# Minibinder edits against a Secretin/TonB short N-terminal domain

A lone histidine supplied the only aromatic side chain in this site on the Secretin/TonB short N-terminal domain-containing protein from a Deltaproteobacteria bacterium. It sat on a helix, next to a strand available for backbone pairing. All structures and binding outcomes here were computed, and none was measured.

Target sequence: MLPLALLTTFLAAPPSKTVSLELVDAPITHALTLIAEVGDLQLVMGDDVKGTVTVSLVDVAWEDAFNAVLLTHGLVAVPVGELTVVKPAS

Starting binder, 86 residues: MQIIVRVKEKKIAERIFRELIEFLRNEIEKGRPNGLVSLREKSETTYELVQEDGSIWRLTFELIEPDPEDENGEYGEWEVVLRRVQ

Backbone model:
Amino acid sequence: MLPLALLTTFLAAPPSKTVSLELVDAPITHALTLIAEVGDLQLVMGDDVKGTVTVSLVDVAWEDAFNAVLLTHGLVAVPVGELTVVKPAS
Amino acid sequence: MQIIVRVKEKKIAERIFRELIEFLRNEIEKGRPNGLVSLREKSETTYELVQEDGSIWRLTFELIEPDPEDENGEYGEWEVVLRRVQ
Repeated sequence: MLPLALLTTFLAAPPSKTVSLELVDAPITHALTLIAEVGDLQLVMGDDVKGTVTVSLVDVAWEDAFNAVLLTHGLVAVPVGELTVVKPAS
Repeated sequence: MQIIVRVKEKKIAERIFRELIEFLRNEIEKGRPNGLVSLREKSETTYELVQEDGSIWRLTFELIEPDPEDENGEYGEWEVVLRRVQ
């Protein structure tokens, strides 16, 4: 039987940093950059990442905000070493 | 266009604020039709922008303190706002 202290240690993983965003017609490249700053990601994006985003999020994990913007614009993020490359999914 | 970002860490908000300033300076240099024409520092935490059509925008960076009487409120957050004000 695992001791309660050991179980608590496993359950007490550091929480992800949160962000609140209210964006109206913001350039998607800047929206992704702002969220990446919260998560300490180094982004690389090509000229083919374009468009705007309108979103209202309150106290969400930065990963969820980042992924929501990616998915709603047909983008994917690919880790390349310490970089995160954002590109269209197709 | 409107950008409002709140985070708990001042260093993250300061970096976002400085990056928005650099973005806006680059937009002014491009000279796009009906684009931004000036960026003026009003204080270390407040900038005003003027668009070609006379629109006025404000970029701010500030601490939003919790209500001291709200026992369930969060303790302090840092906010960066880019918003049209006129």

The binder's first strand paired with target Ser20 to Val24, while its first helix faced target His30, Leu34, Glu37 and Val38. Each mutant was made from, and compared with, the best design so far, called the parent. Edits always refer to binder residues.

## 1. Gln2Leu

With Gln2Leu, the binder was predicted to bind far less avidly. In the parent's first strand, Gln2 lay against target Val24 and shared a backbone hydrogen bond with it. Leucine can do both in principle, but the mutant could not be placed reliably on the target, leaving the loss unexplained.

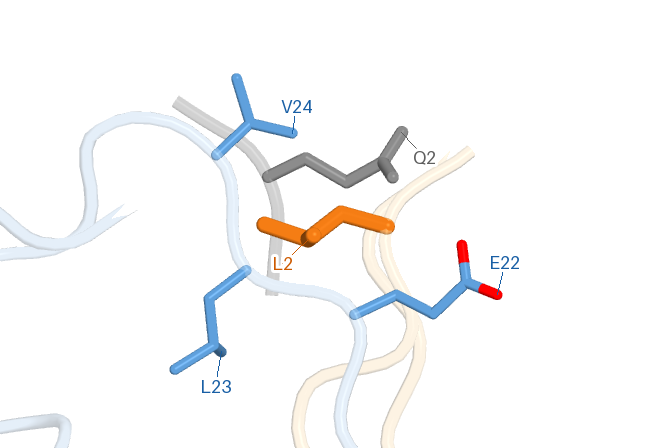
Gln2Leu overlaid on the parent's pose near target Glu22, Leu23 and Val24, with the old side chain gray, the new one orange and target residues blue. The close-ups each come from a single predicted structure, whose polar contacts are dashed; the text follows the consensus of the predictions, so the two can differ.

## 2. Gln2Leu and Phe23Leu

This pair seemed, in the prediction, to hurt binding severely. Phe23, on the first helix, had rested on target His30, but the mutant's binding mode was too uncertain to assign new contacts. Gln2Leu alone had caused a large drop, so little could be learned about Phe23Leu.

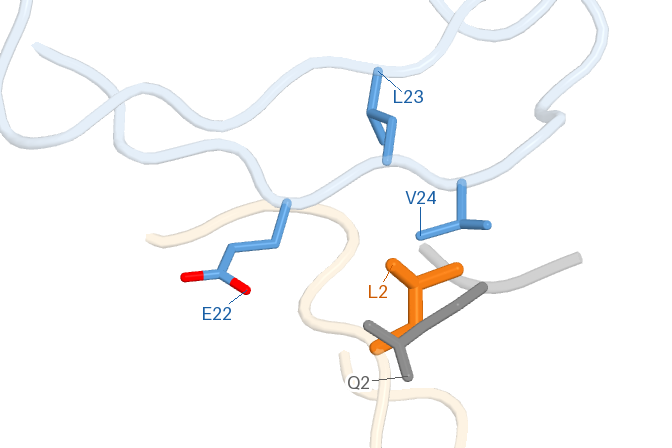
Gln2Leu overlaid on the parent's pose beside target Glu22, Leu23 and Val24.

## 3. Gln2Ile and Arg6Gln

The mutant showed much poorer predicted binding. Gln2 and Arg6 had made backbone hydrogen bonds to target Val24 and Ser20, at opposite ends of the paired strand. Again no dependable complex emerged, and neither edit could be singled out.

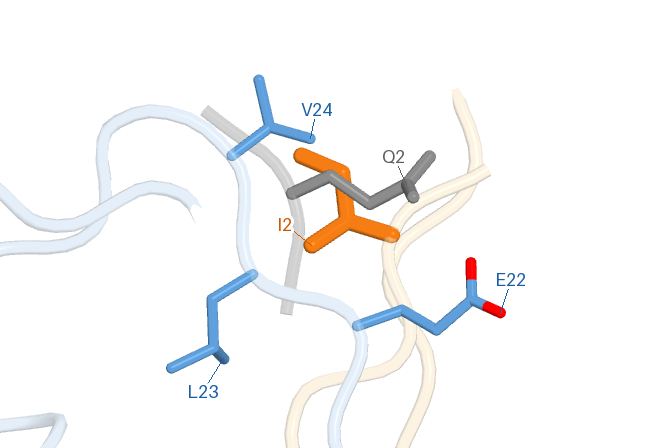
Gln2Ile overlaid on the parent's pose beside target Glu22, Leu23 and Val24.

## 4. Glu27Asp

The model suggested that Glu27Asp raised affinity. Glu27, on the first helix, had lacked a stable target contact, whereas the shorter Asp27 hydrogen-bonded to target His30. Binder Phe23 also reached target Thr33 and Leu34, and binder Arg6 settled against target Ser20. The gain may therefore have reflected better overall seating as well as the new bond. This mutant became the parent.

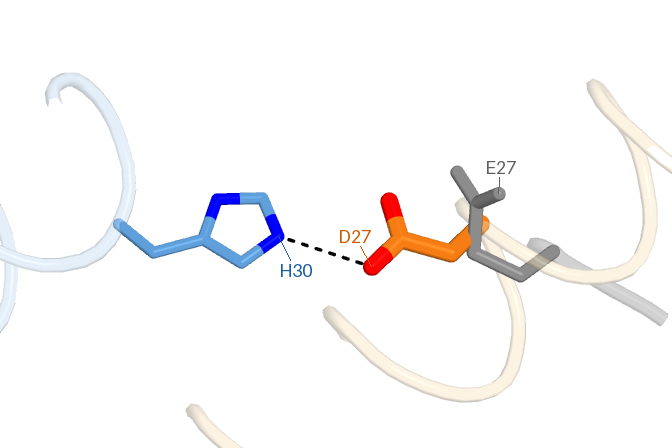
Glu27Asp beside target His30.

## 5. Glu19Arg

Predicted affinity improved with Glu19Arg. Glu19, on the first helix, had held a negative charge close to target Glu37. Arginine formed a salt bridge there instead and lay against target Thr33 and Leu34. Relief of the repulsion probably helped, and the gain came even though binder Asp27 lost its bond to target His30. The edit was carried forward.

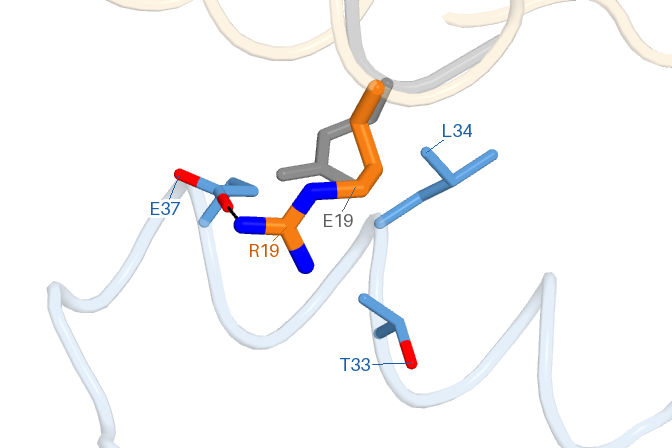
Glu19Arg with target Thr33, Leu34 and Glu37.

## 6. Phe23Leu

With Phe23Leu, the binder was expected to bind more avidly. Phenylalanine had touched target His30, Thr33 and Leu34, and leucine kept His30 and Thr33. Binder Asp27 regained its bond to target His30, and binder Arg19 added packing against target Glu37. The smaller side chain may have let the helices fit together better. This edit joined the parent.

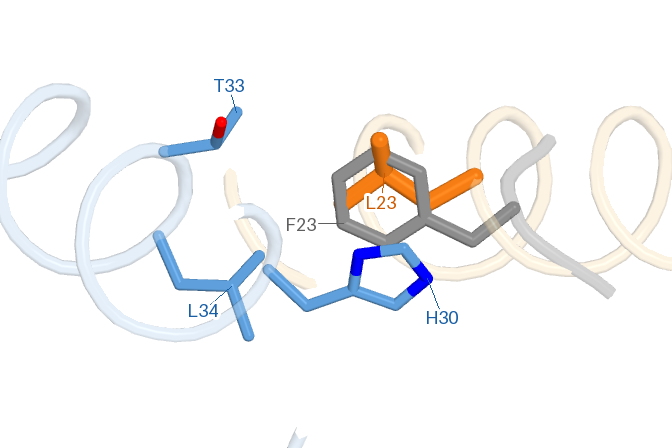
Phe23Leu with target His30, Thr33 and Leu34.

## 7. Arg19Val and Asp27Glu

Together these edits seemed binding-neutral in the model. Val19 gave up the salt bridge and the contact with target Thr33, but still touched target Leu34 and Glu37. Glu27 both hydrogen-bonded to target His30 and leaned on it. The edits may have offset each other, or avoiding a negative charge at position 19 may have mattered more than the bridge. Neither was kept.

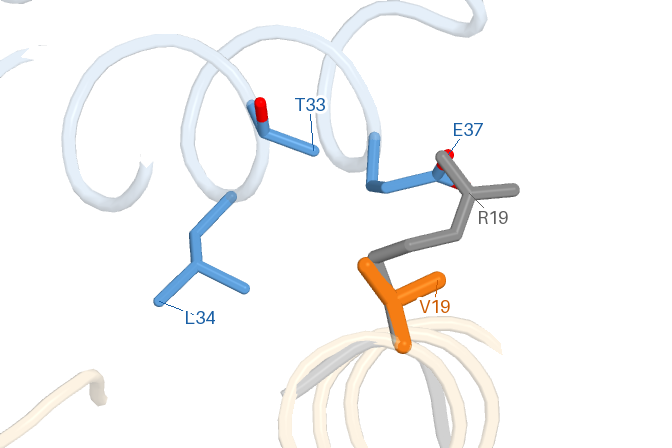
Arg19Val with target Thr33, Leu34 and Glu37.

## 8. Gln2Leu

On this parent, Gln2Leu showed essentially unchanged predicted binding. Leu2 preserved the backbone bond and packing with target Val24, and binder Met1 picked up target Ala26. The contrast with the first mutant suggested that the improved helix face made the interface more tolerant. Gln2 stayed.

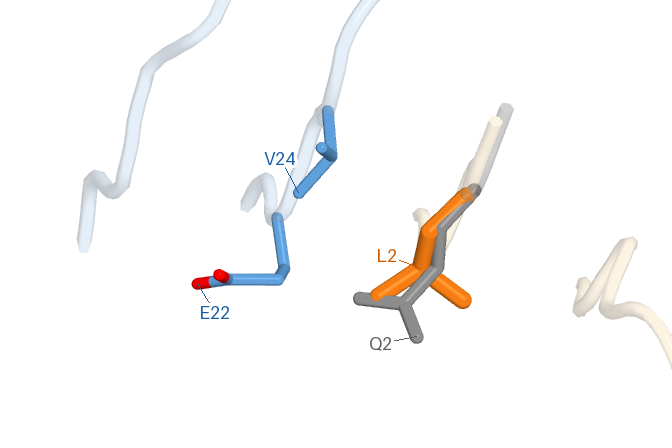
Gln2Leu beside target Glu22 and Val24.

## 9. Ile16Val

The model put affinity after Ile16Val about where it had been. Both side chains reached target Leu34 from the first helix, so the extra carbon appeared dispensable. New contacts from binder Val7 to target Val38 and from binder Leu23 to target Leu34 brought no clear benefit, and the parent stood.

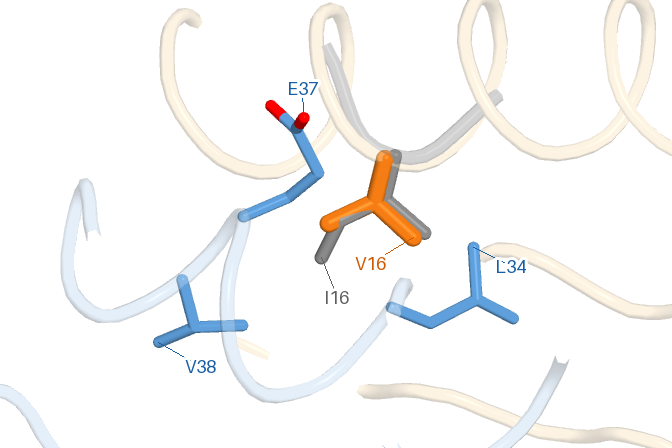
Ile16Val with target Leu34, Glu37 and Val38.

## 10. Glu77Gln

Predicted affinity was retained with Glu77Gln. On the binder's fifth strand, a like-charge approach to target Asp59 became a hydrogen bond, while binder Arg6 lost its packing on target Ser20. This repulsion may have cost little to begin with. The edit was not adopted.

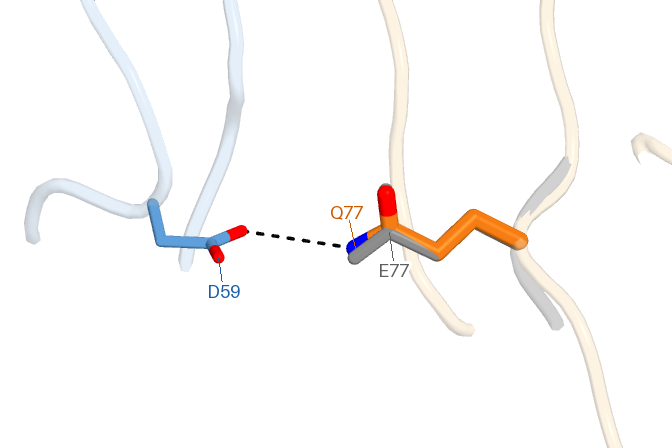
Glu77Gln beside target Asp59.

## 11. Arg6Ile

With Arg6Ile, the binder was expected to bind much as before. Ile6 lost arginine's packing against target Ser20 but kept the backbone hydrogen bond, suggesting that the main chain did the important work here. Arg6 remained.

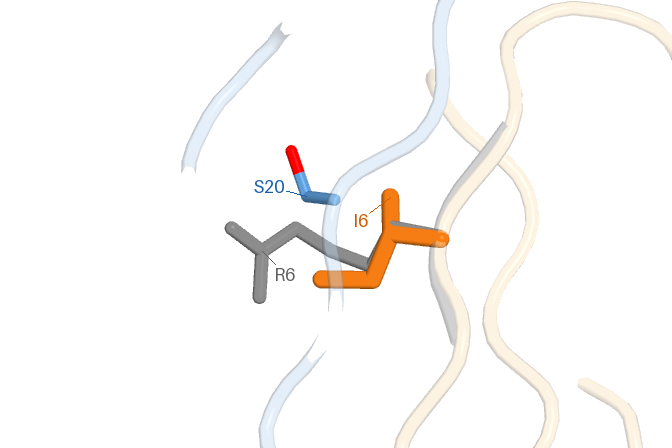
Arg6Ile beside target Ser20.

## 12. Ile4Lys and Leu36Pro

This pair seemed to help binding in the prediction, and both edits were carried forward. In the first strand, Lys4 kept isoleucine's backbone bond and packing with target Glu22, without forming a salt bridge. Loop position 36 had no persistent target contact before or after. Elsewhere, binder Met1 gained target Ala26, binder Ile3 and Leu23 gained target Leu34, and binder Arg6 lost its packing on target Ser20. Lysine may have complemented the nearby acid, or proline may have stiffened the loop, but the two were not separated.

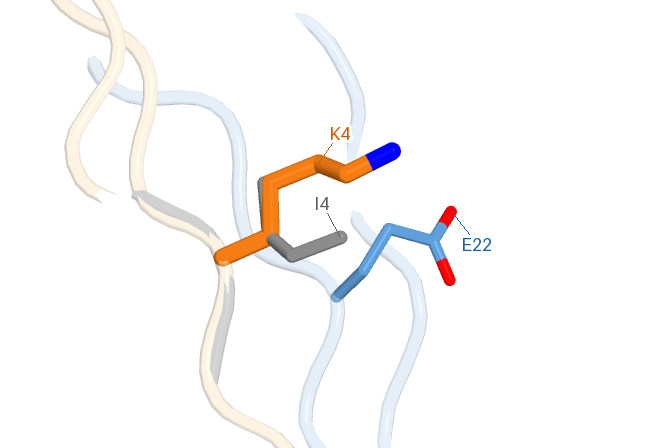
Ile4Lys beside target Glu22.

## 13. Lys4Ile and Ile16Val

The mutant showed no real change in predicted binding and was set aside. Ile4 met target Glu22 just as lysine had. Ile16 had only grazed target Leu34, Glu37 and Val38, whereas Val16 rested on Glu37. Binder Arg6 and Val7 added contacts with target Ser20 and Val38, respectively. Lysine thus looked dispensable, hinting at a role for binder Pro36 without establishing it.

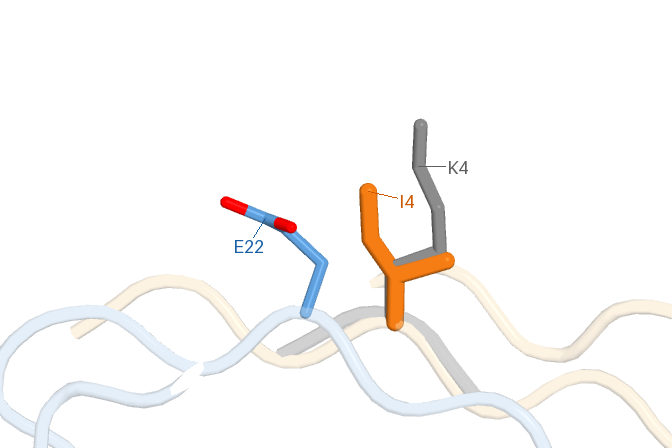
Lys4Ile beside target Glu22.

## 14. Lys11Arg

The model suggested that Lys11Arg left affinity about level. Lys11, on the first helix, had no lasting target contact, while arginine brought its positive charge near target Lys17. Any repulsion was apparently mild. Lys11 stayed.

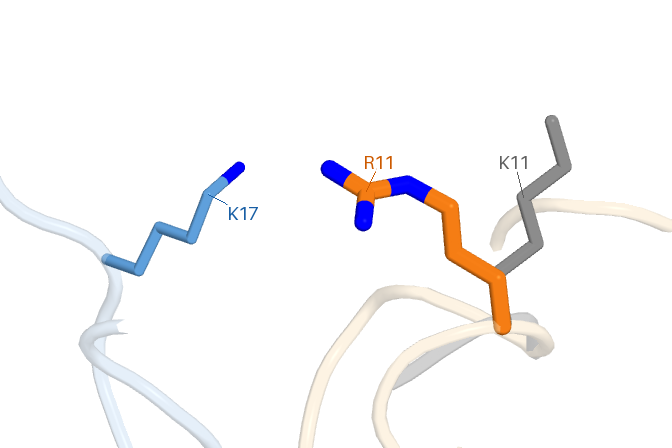
Lys11Arg near target Lys17.

## 15. Ile16Val

Predicted affinity held with Ile16Val alone. Valine again replaced glancing contacts with packing on target Glu37. Binder Val7 gained target Val38 and binder Arg15 gained packing on target Glu37, while binder Ile3 lost target Leu34. Either branched side chain seemed adequate, and Ile16 remained.

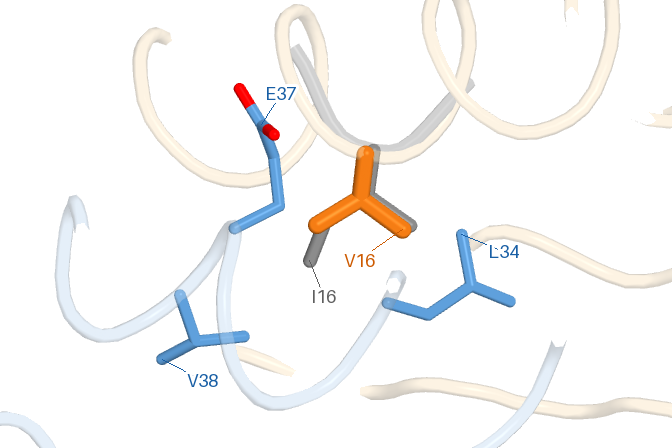
Ile16Val with target Leu34, Glu37 and Val38.

## 16. Arg15Val

With Arg15Val, the binder was predicted to bind about as well as its parent. From the first helix, Arg15 had salt-bridged to target Glu37 and hydrogen-bonded to its backbone. Valine merely rested against it, and binder Ile3 lost target Leu34. Binder Arg19 may have been partner enough for the acid. The edit was not kept.

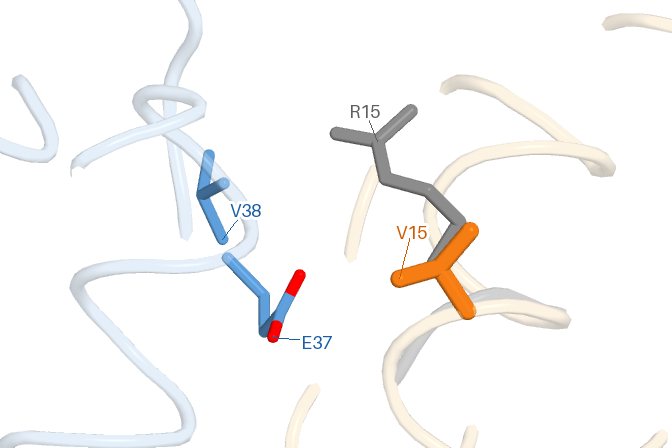
Arg15Val with target Glu37 and Val38.

## 17. Arg32Lys

Arg32Lys seemed binding-neutral in the model. Arginine at this loop position had brushed target Pro27 and His30, and lysine brushed only His30. Binder Met1 lost target Ala26 and Pro27, and binder Ile3 lost target Leu34, at no evident cost. The parent was unchanged.

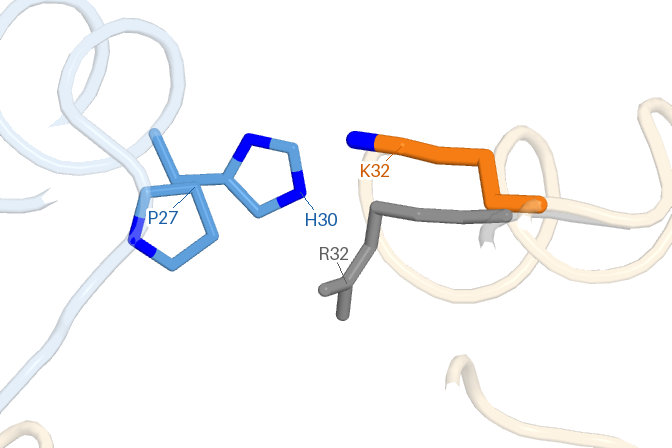
Arg32Lys near target Pro27 and His30.

## The best design

Mutant 12 was the best overall, carrying Ile4Lys, Glu19Arg, Phe23Leu, Glu27Asp and Leu36Pro. It had a confidently modelled interface and was predicted to bind far better than the starting binder.

Final sequence: MQIKVRVKEKKIAERIFRRLIELLRNDIEKGRPNGPVSLREKSETTYELVQEDGSIWRLTFELIEPDPEDENGEYGEWEVVLRRVQ

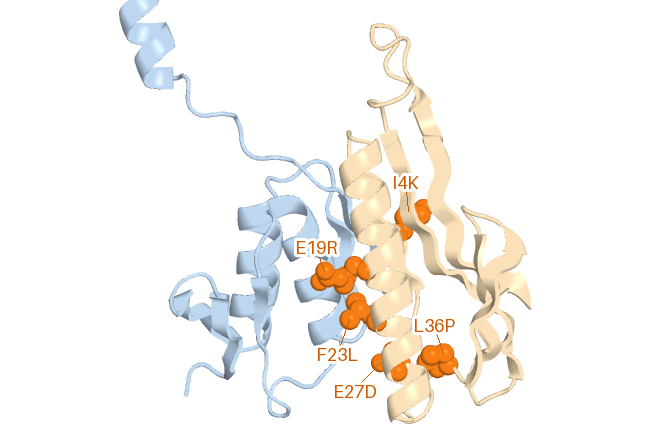
The final complex, with the target pale blue, the binder pale orange and side chains that differ from the start as orange spheres.

## What the target wants

The predictions favored a paired strand with a helix alongside. Binder positions 2, 4 and 6 supplied backbone bonds to target Val24, Glu22 and Ser20, and tolerated other side chains once the helix face had improved. Between them, hydrophobic binder Ile3, Val5 and Val7 covered target Leu23, Leu21 and Val19. Binder loop residues Lys8 and Glu9 formed salt bridges with target Asp59 and Lys17.

On the binder's helix, the predictions favored aliphatic residues at positions 12, 16, 20 and 23 facing the target helix, with leucine preferred to phenylalanine at 23. Position 27 suited an acid that could hydrogen-bond to target His30, and position 19 suited arginine opposite target Glu37. Lys4 and Pro36 were favored as a pair. The clearest things to avoid were a negative charge at binder position 19 and changes at position 2 before the helix face was well fitted.